Researcher: The target is a DUF6193 family natural product biosynthesis protein from Streptomyces.

Target sequence: MSAHQTMICQEVIFDDGQQCPHNHGMTNTVEAAWHEVLTTTGEPRRPEGSPLAAPFAELVLVAHAEPLLRQLYPWTGMWELHFSRCTEIRHTWDIPYIGTLADGRYYVEGPSRTSPRIAETDSAQAAVAMVIDRLPPHCCPAFIGNAEELAAYEIRRHVATCR

Starting minibinder: MSEELYEAMDDIVYYLMMGDEEEMKDAIRDAVENGITREDLEDAAKEHIKQQSALQLVMDALDELEAQ

The two are predicted to dock like this:
């Protein structure tokens, strides 16, 4: 029986024995971030509020309901919901993000700031599905650390796998 | 908000999340030099940044600029 093993590098997925970083009960950082975003967007204190607030709160709820997104680190700015593969600054910026339009619809854009807009939709579910469809293969729970530490970890795992 | 303020805030949030603190501070400085007030920046940051830790980093940078 051959002892040869198919080598899998960055661009090729090794499905058997997939190894994502596992934090022993330390997913609290990701859960705490979602809780904060849900809380701050779900209960605005200002009477006049922004017309973007209700659509954005719905977006956050819909995204949080998805296991593949809930495992990522959420951050927000400019009424956009972004997903980072790591929990600390510098964040990754390799996943499309969802923003809100003045008319209460959503846009899907990125991952690059200069990328053409992918779509506009009145459905938070459709917007979230478009992001999920564009996640990196085998997208793991967010790495506890910054983007440089994540990149170093991924290099070491690819080297070990390719040996 | 004005287009100029929006563009400034978009850059500030970007540089903040990318860990480029000096570029973030430069974006704040450029906004002030173009006539955007500290009050306008503070109000925009509070409206657009929903996470308190991120907001605090922006507020700290505003305080640092004002103290010079």
């Amino acid at each position: 029986m051959s002892a040869h093993q198919t080598m899998i590098c960055q661009e090729v997925i090794f499905d058997d024995g997939q190894q994502c970083p596992h934090n022993h009960g330390m997913t609290n950082t990701v859960e705490a971030a979602w809780h904060e975003v849900l809380t701050t967007t779900g209960e605005p204190r200002r009477p006049e509020g922004s017309p973007l607030a209700a659509p954005f709160a719905e977006l956050v709820l819909v995204a949080h309901a998805e296991p593949l997104l809930r495992q990522l680190y959420p951050w927000t700015g400019m009424w956009e919901l972004h997903f980072s593969r790591c929990t600390e600054i510098r964040h990754t910026w390799d996943i499309p993000y969802i923003g809100t339009l003045a008319d209460g619809r959503y846009y899907v854009e990125g991952p690059s700031r200069t990328s053409p807009r992918i779509a506009e939709t009145d459905s938070a579910q459709a917007a979230v599905a478009m992001v999920i469809d564009r996640l990196p293969p085998h997208c793991c729970p967010a790495f506890i650390g910054n983007a440089e530490e994540l990149a170093a970890y991924e290099i070491r795992r690819h080297v070990a796998t390719c040996r | 908000m004005s287009e100029e303020l929006y563009e400034a805030m978009d850059d500030i949030v970007y540089y903040l999340m990318m860990g480029d603190e000096e570029e973030m501070k430069d974006a704040i400085r450029d906004a002030v030099e173009n006539g955007i007030t500290r009050e306008d920046l503070e109000d925009a940051a509070k409206e657009h940044i929903k996470q308190q830790s991120a907001l605090q980093l922006v507020m700290d940078a505003l305080d640092e600029l004002e103290a010079q």

All structures and binding effects discussed here are computed, not measured.

In the first trial, binder M18 in helix 1 lies against target R90, H91 and W93. What does M18F do?

Modeller: It is predicted to weaken binding, so the starting design remains the parent, the design each substitution is made on and compared with. F18 packs only against W93. A flexible methionine probably follows this uneven surface better than a rigid ring.

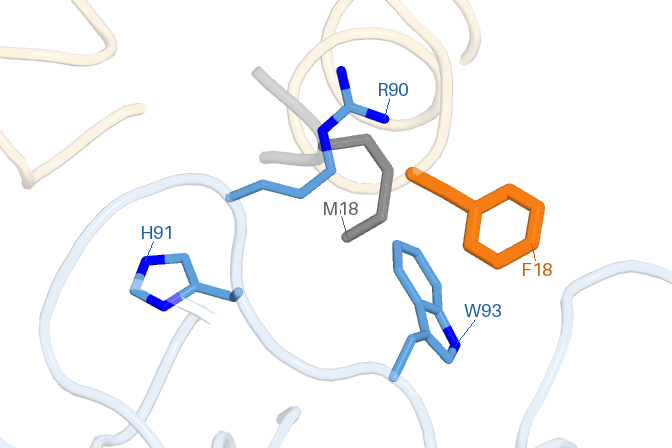
M18F beside target R90, H91 and W93, with the old side chain gray, the new one orange and target residues blue. Dashes in these pictures mark polar contacts in a single prediction; the discussion ignores those that don't recur across predictions.

Researcher: Binder H48, in helix 3, packs against target M78 and W79, hydrogen bonding to W79 and, backbone to backbone, to M78. What about H48F?

Modeller: The modelled interaction gets stronger, and H48F is carried forward. F48 gives up those hydrogen bonds but covers target G77, M78 and W79, while binder E47 takes over bonding to W79. This largely nonpolar patch seems to suit a hydrophobic ring.

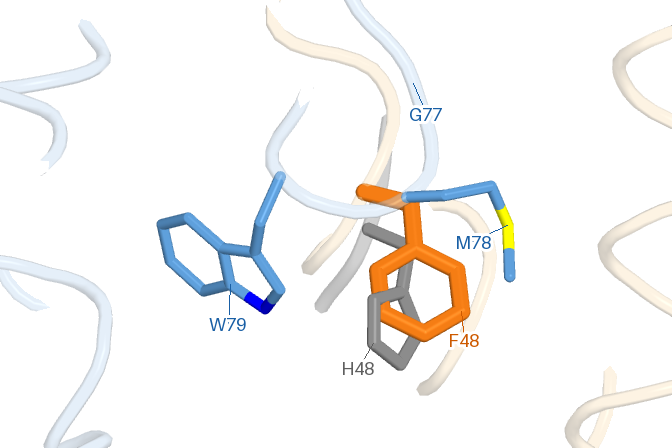
H48F with target G77, M78 and W79.

Researcher: Binder loop residue Q51 touches target E36 and V37 and hydrogen bonds to Y73 and the P74 backbone. How does Q51N fare?

Modeller: Predicted binding weakens sharply, and the parent stays. N51 finds no stable contact, and binder E47 and K50 lose interactions with target W79. In this parent's loop arrangement, the shorter amide may be unable to reach its partners.

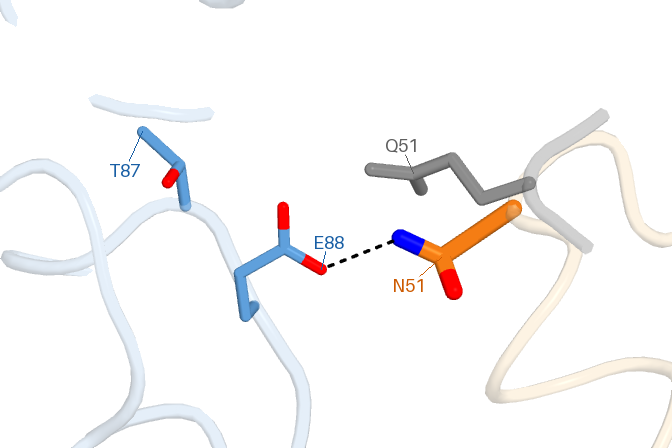
Q51N with target T87 and E88, the old binder superimposed on the new pose.

Researcher: Next door, at the start of helix 4, binder Q52 hydrogen bonds through its backbone to target E36. What happens with Q52N?

Modeller: This substitution is predicted to strengthen binding and joins the parent. N52 keeps the backbone bond, packs against E36 and adds hydrogen bonds to target E36 and R45. An amide both donates and accepts, and the shorter one appears well placed between these opposite charges. Binder Q51 also trades its packing on target E36 for W75.

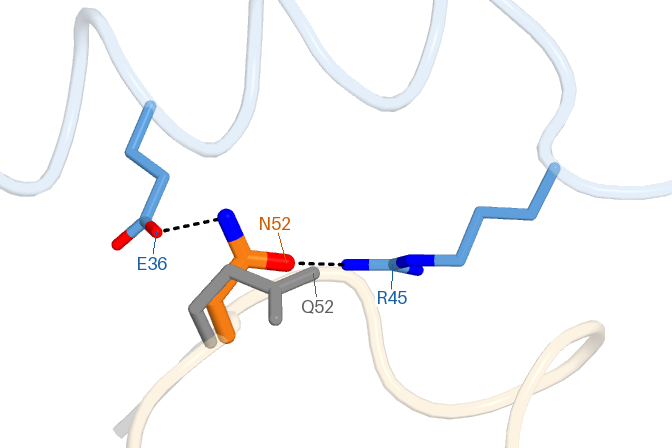
Q52N with target E36 and R45.

Researcher: Binder Y6 in helix 1 rests on target M78. And Y6I?

Modeller: The modelled interaction gets weaker, so Y6 stays. Isoleucine only grazes M78, and binder F48 loses its packing on target G77. The shorter, branched side chain probably lacks the ring's reach.

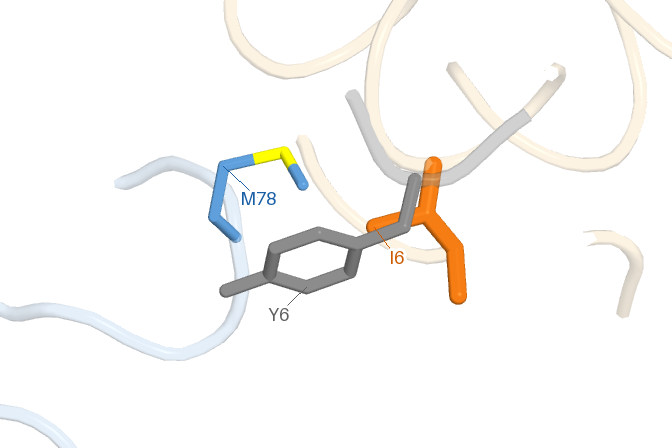
Y6I with target M78.

Researcher: Binder F48 covers target G77, M78 and W79. What does F48P do?

Modeller: It is predicted to weaken binding greatly, and F48 is retained. Proline touches the same residues and makes backbone hydrogen bonds with target T76 and G77, but binder E47 and K50 lose interactions with W79. Proline offers less surface and strains helices, which may unsettle its neighbours.

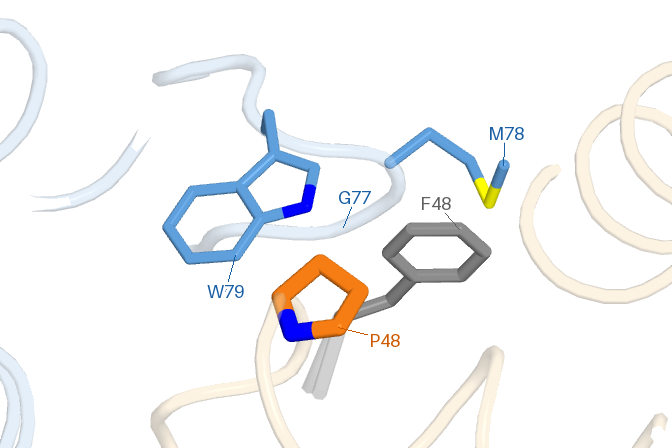
F48P with target G77, M78 and W79.

Researcher: Binder Q51 now packs against target V37 and W75, still bonding to Y73 and the P74 backbone. What does Q51N do in this parent?

Modeller: Here the modelled interaction gets stronger, and N51 is kept. It hydrogen bonds to the backbone of target P74 and T76 and packs against W75. The only sequence difference from the earlier trial is N52, which may position the loop so that a short amide reaches the target strand. A substitution's predicted effect can reverse when its neighbour changes.

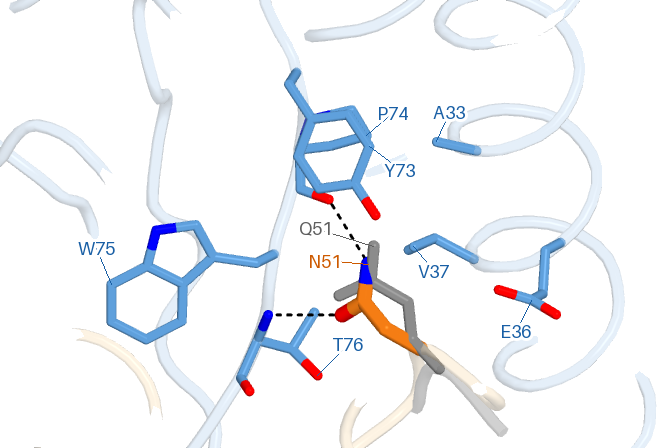
Q51N with target A33, E36, V37 and Y73 through T76.

Researcher: Binder loop residue K50 lies against target V37, T40, T76 and W79, with backbone hydrogen bonds to T40 and T76. What about K50Y?

Modeller: Predicted binding is about the same, and the parent stands. Tyrosine reaches target T41 and F56 but leaves W79, and a backbone bond moves from T40 to R45. These gains and losses may cancel.

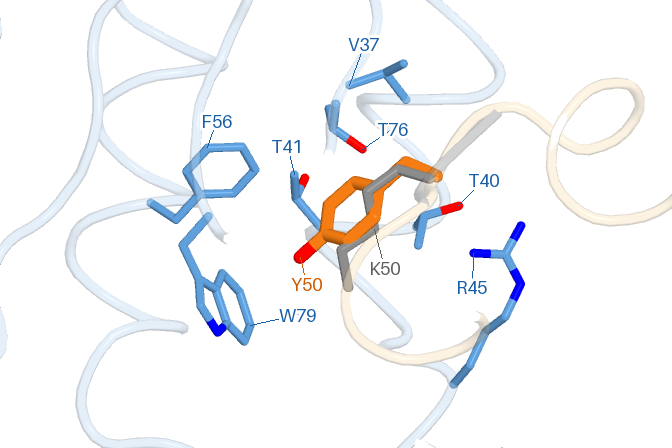
K50Y with target V37, T40, T41, R45, F56, T76 and W79.

Researcher: Binder M9 in helix 1 packs against target M78. How does M9L fare?

Modeller: The modelled interaction gets much weaker, so M9 remains. Leucine still touches M78, which leaves the size of the effect hard to explain. Its branching may shift the helix, since binder V13 loses target G77 and binder D10 loses its backbone bond to target R113.

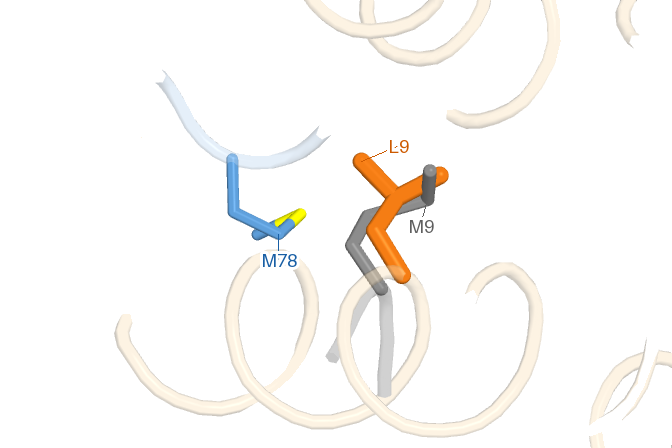
M9L with target M78.

Researcher: In helix 4, binder L55 leans on target R45. What happens with L55V?

Modeller: Valine is predicted to weaken binding and is not adopted. It has no lasting target contact, probably being too short to reach R45. Farther away, binder D11 loses its salt bridge to target R113.

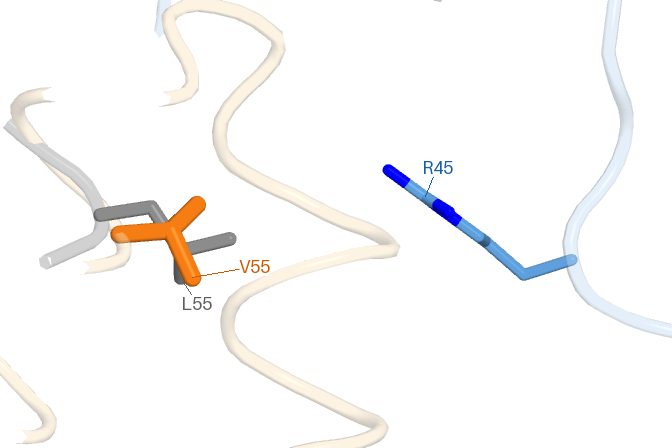
L55V with target R45.

Researcher: Binder loop residue I49 hydrogen bonds to target R45 through its backbone. And I49D?

Modeller: Predicted binding gets far weaker, and I49 stays. The complex has no reliable pose, so contacts cannot explain the result. One possibility is that the hydrophobic side chain supports the loop's shape in a way a charged one cannot.

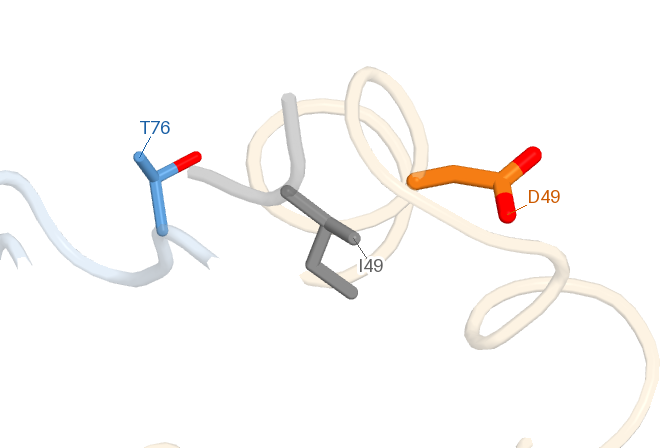
I49D with target T76.

Researcher: Binder N51 bonds to the backbone of target P74 and T76 and packs against W75. What does N51F do?

Modeller: It weakens the modelled interaction substantially, leaving the parent as it is. The ring touches target A33, E36, V37, P74 and W75 but cannot replace the amide's hydrogen bonds. Binder F48 also loses its backbone bonds to target T76 and G77. Broader packing apparently fails to compensate for these polar links.

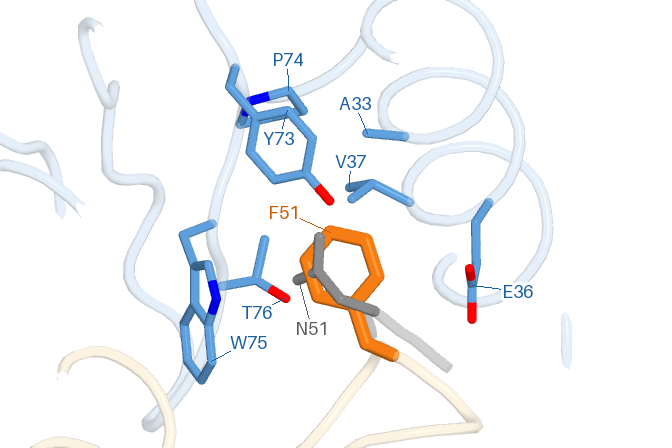
N51F with target A33, E36, V37 and Y73 through T76.

Researcher: Binder K50 still lies against target V37, T40, T76 and W79. What about K50L?

Modeller: The modelled interaction is essentially unchanged, and K50 remains. Leucine keeps the packing on V37, T40 and T76, loses W79, and makes backbone bonds to target R45 and T76. Together with tyrosine, it suggests that nonpolar surface and backbone bonding matter more here than lysine's charge.

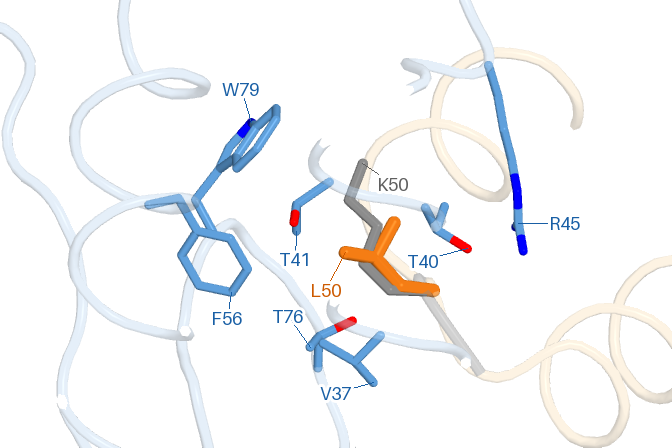
K50L with target V37, T40, T41, R45, F56, T76 and W79.

Researcher: Binder D10 in helix 1 touches target M78 and holds target R113 by a salt bridge and a backbone hydrogen bond. How does D10W fare?

Modeller: A large weakening of binding is predicted, so D10 stays. Tryptophan packs against target M78, E80 and R113 but has no charge to pair with the arginine. Binder D11 and Y14 also lose interactions with R113, and binder M17 loses its backbone bond to target H91. The bulky ring probably disturbs this whole face of the helix.

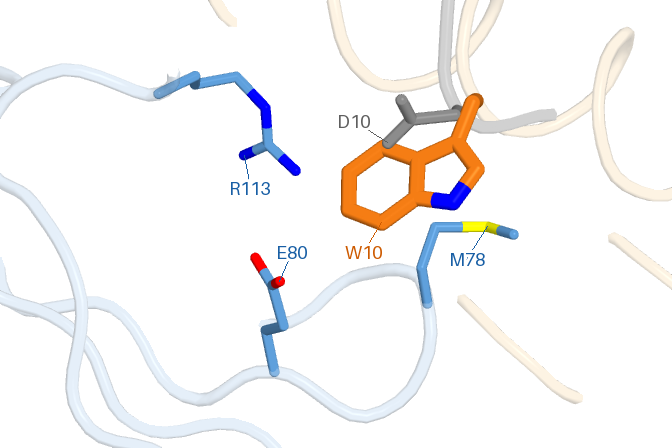
D10W with target M78, E80 and R113.

Researcher: Binder L16 in helix 1 packs against target I89. What happens with L16M?

Modeller: Predicted binding hardly changes, and the parent keeps L16. Methionine only brushes I89, suggesting that this contact contributes little, although a new salt bridge between binder D43 and target R46 could offset a loss.

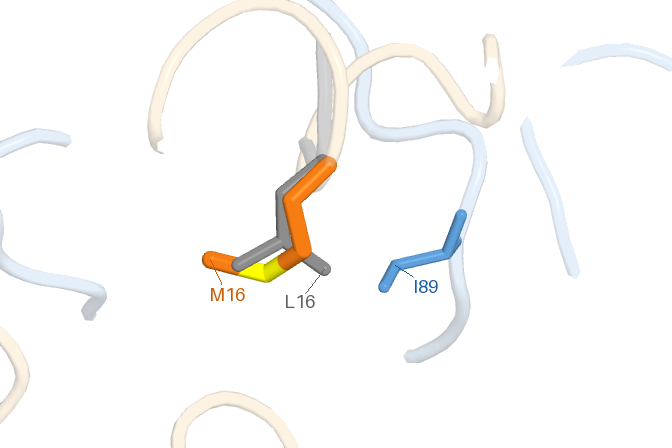
L16M with target I89.

Researcher: Binder D43 in helix 3 has no consistent target contact in the parent. And D43N?

Modeller: The modelled interaction stays much the same, and D43 is retained. Asparagine makes no consistent contact either, so the charge here probably matters little.

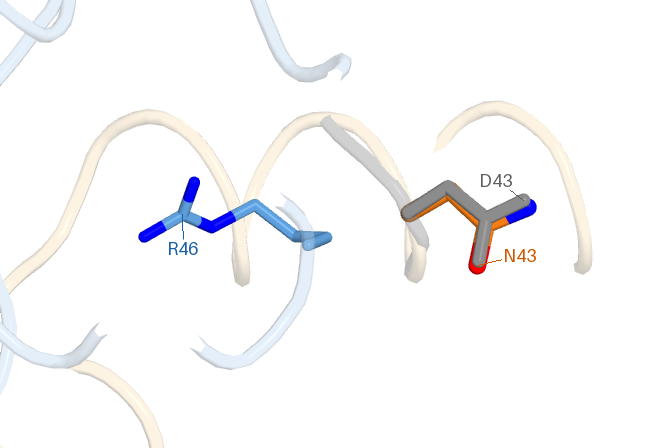
D43N with target R46.

Researcher: Which design is best overall?

Modeller: The one carrying H48F, Q51N and Q52N. Its predicted binding is far stronger than the starting design's, and its interface is modelled with confidence.

Final sequence: MSEELYEAMDDIVYYLMMGDEEEMKDAIRDAVENGITREDLEDAAKEFIKNNSALQLVMDALDELEAQ

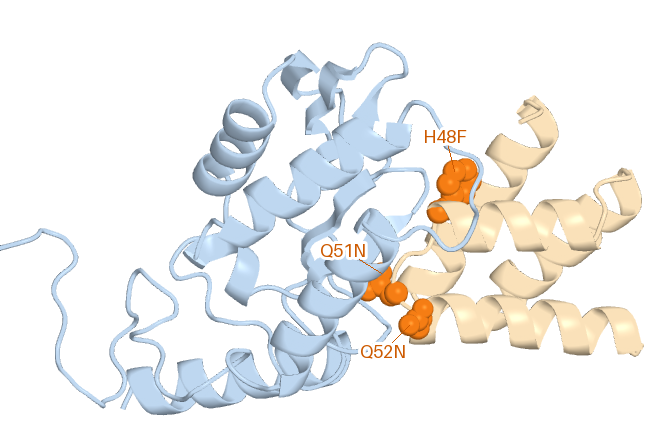
The final complex, with the target pale blue, the binder pale orange and side chains that differ from the start as orange spheres.

Researcher: What does this target want from a binder?

Modeller: The predictions favor a hydrophobic ring at binder position 48, over target G77, M78 and W79. They favor short amides at 51 and 52, bonding respectively to the target's P74 and T76 backbone and to E36 and R45, with N51 helping only once N52 is present. Binder I49 and L55 are best kept on either side.

Along binder helix 1, they favor Y6 and M9 against target M78, an acidic residue at 10 facing target R113, and flexible M18 beside target H91 and W93. Binder positions 16, 43 and 50 tolerate the replacements tried.

They argue against large rings at binder positions 10, 18 and 51, proline at 48, aspartate at 49, and shorter branched side chains at 6, 9 and 55.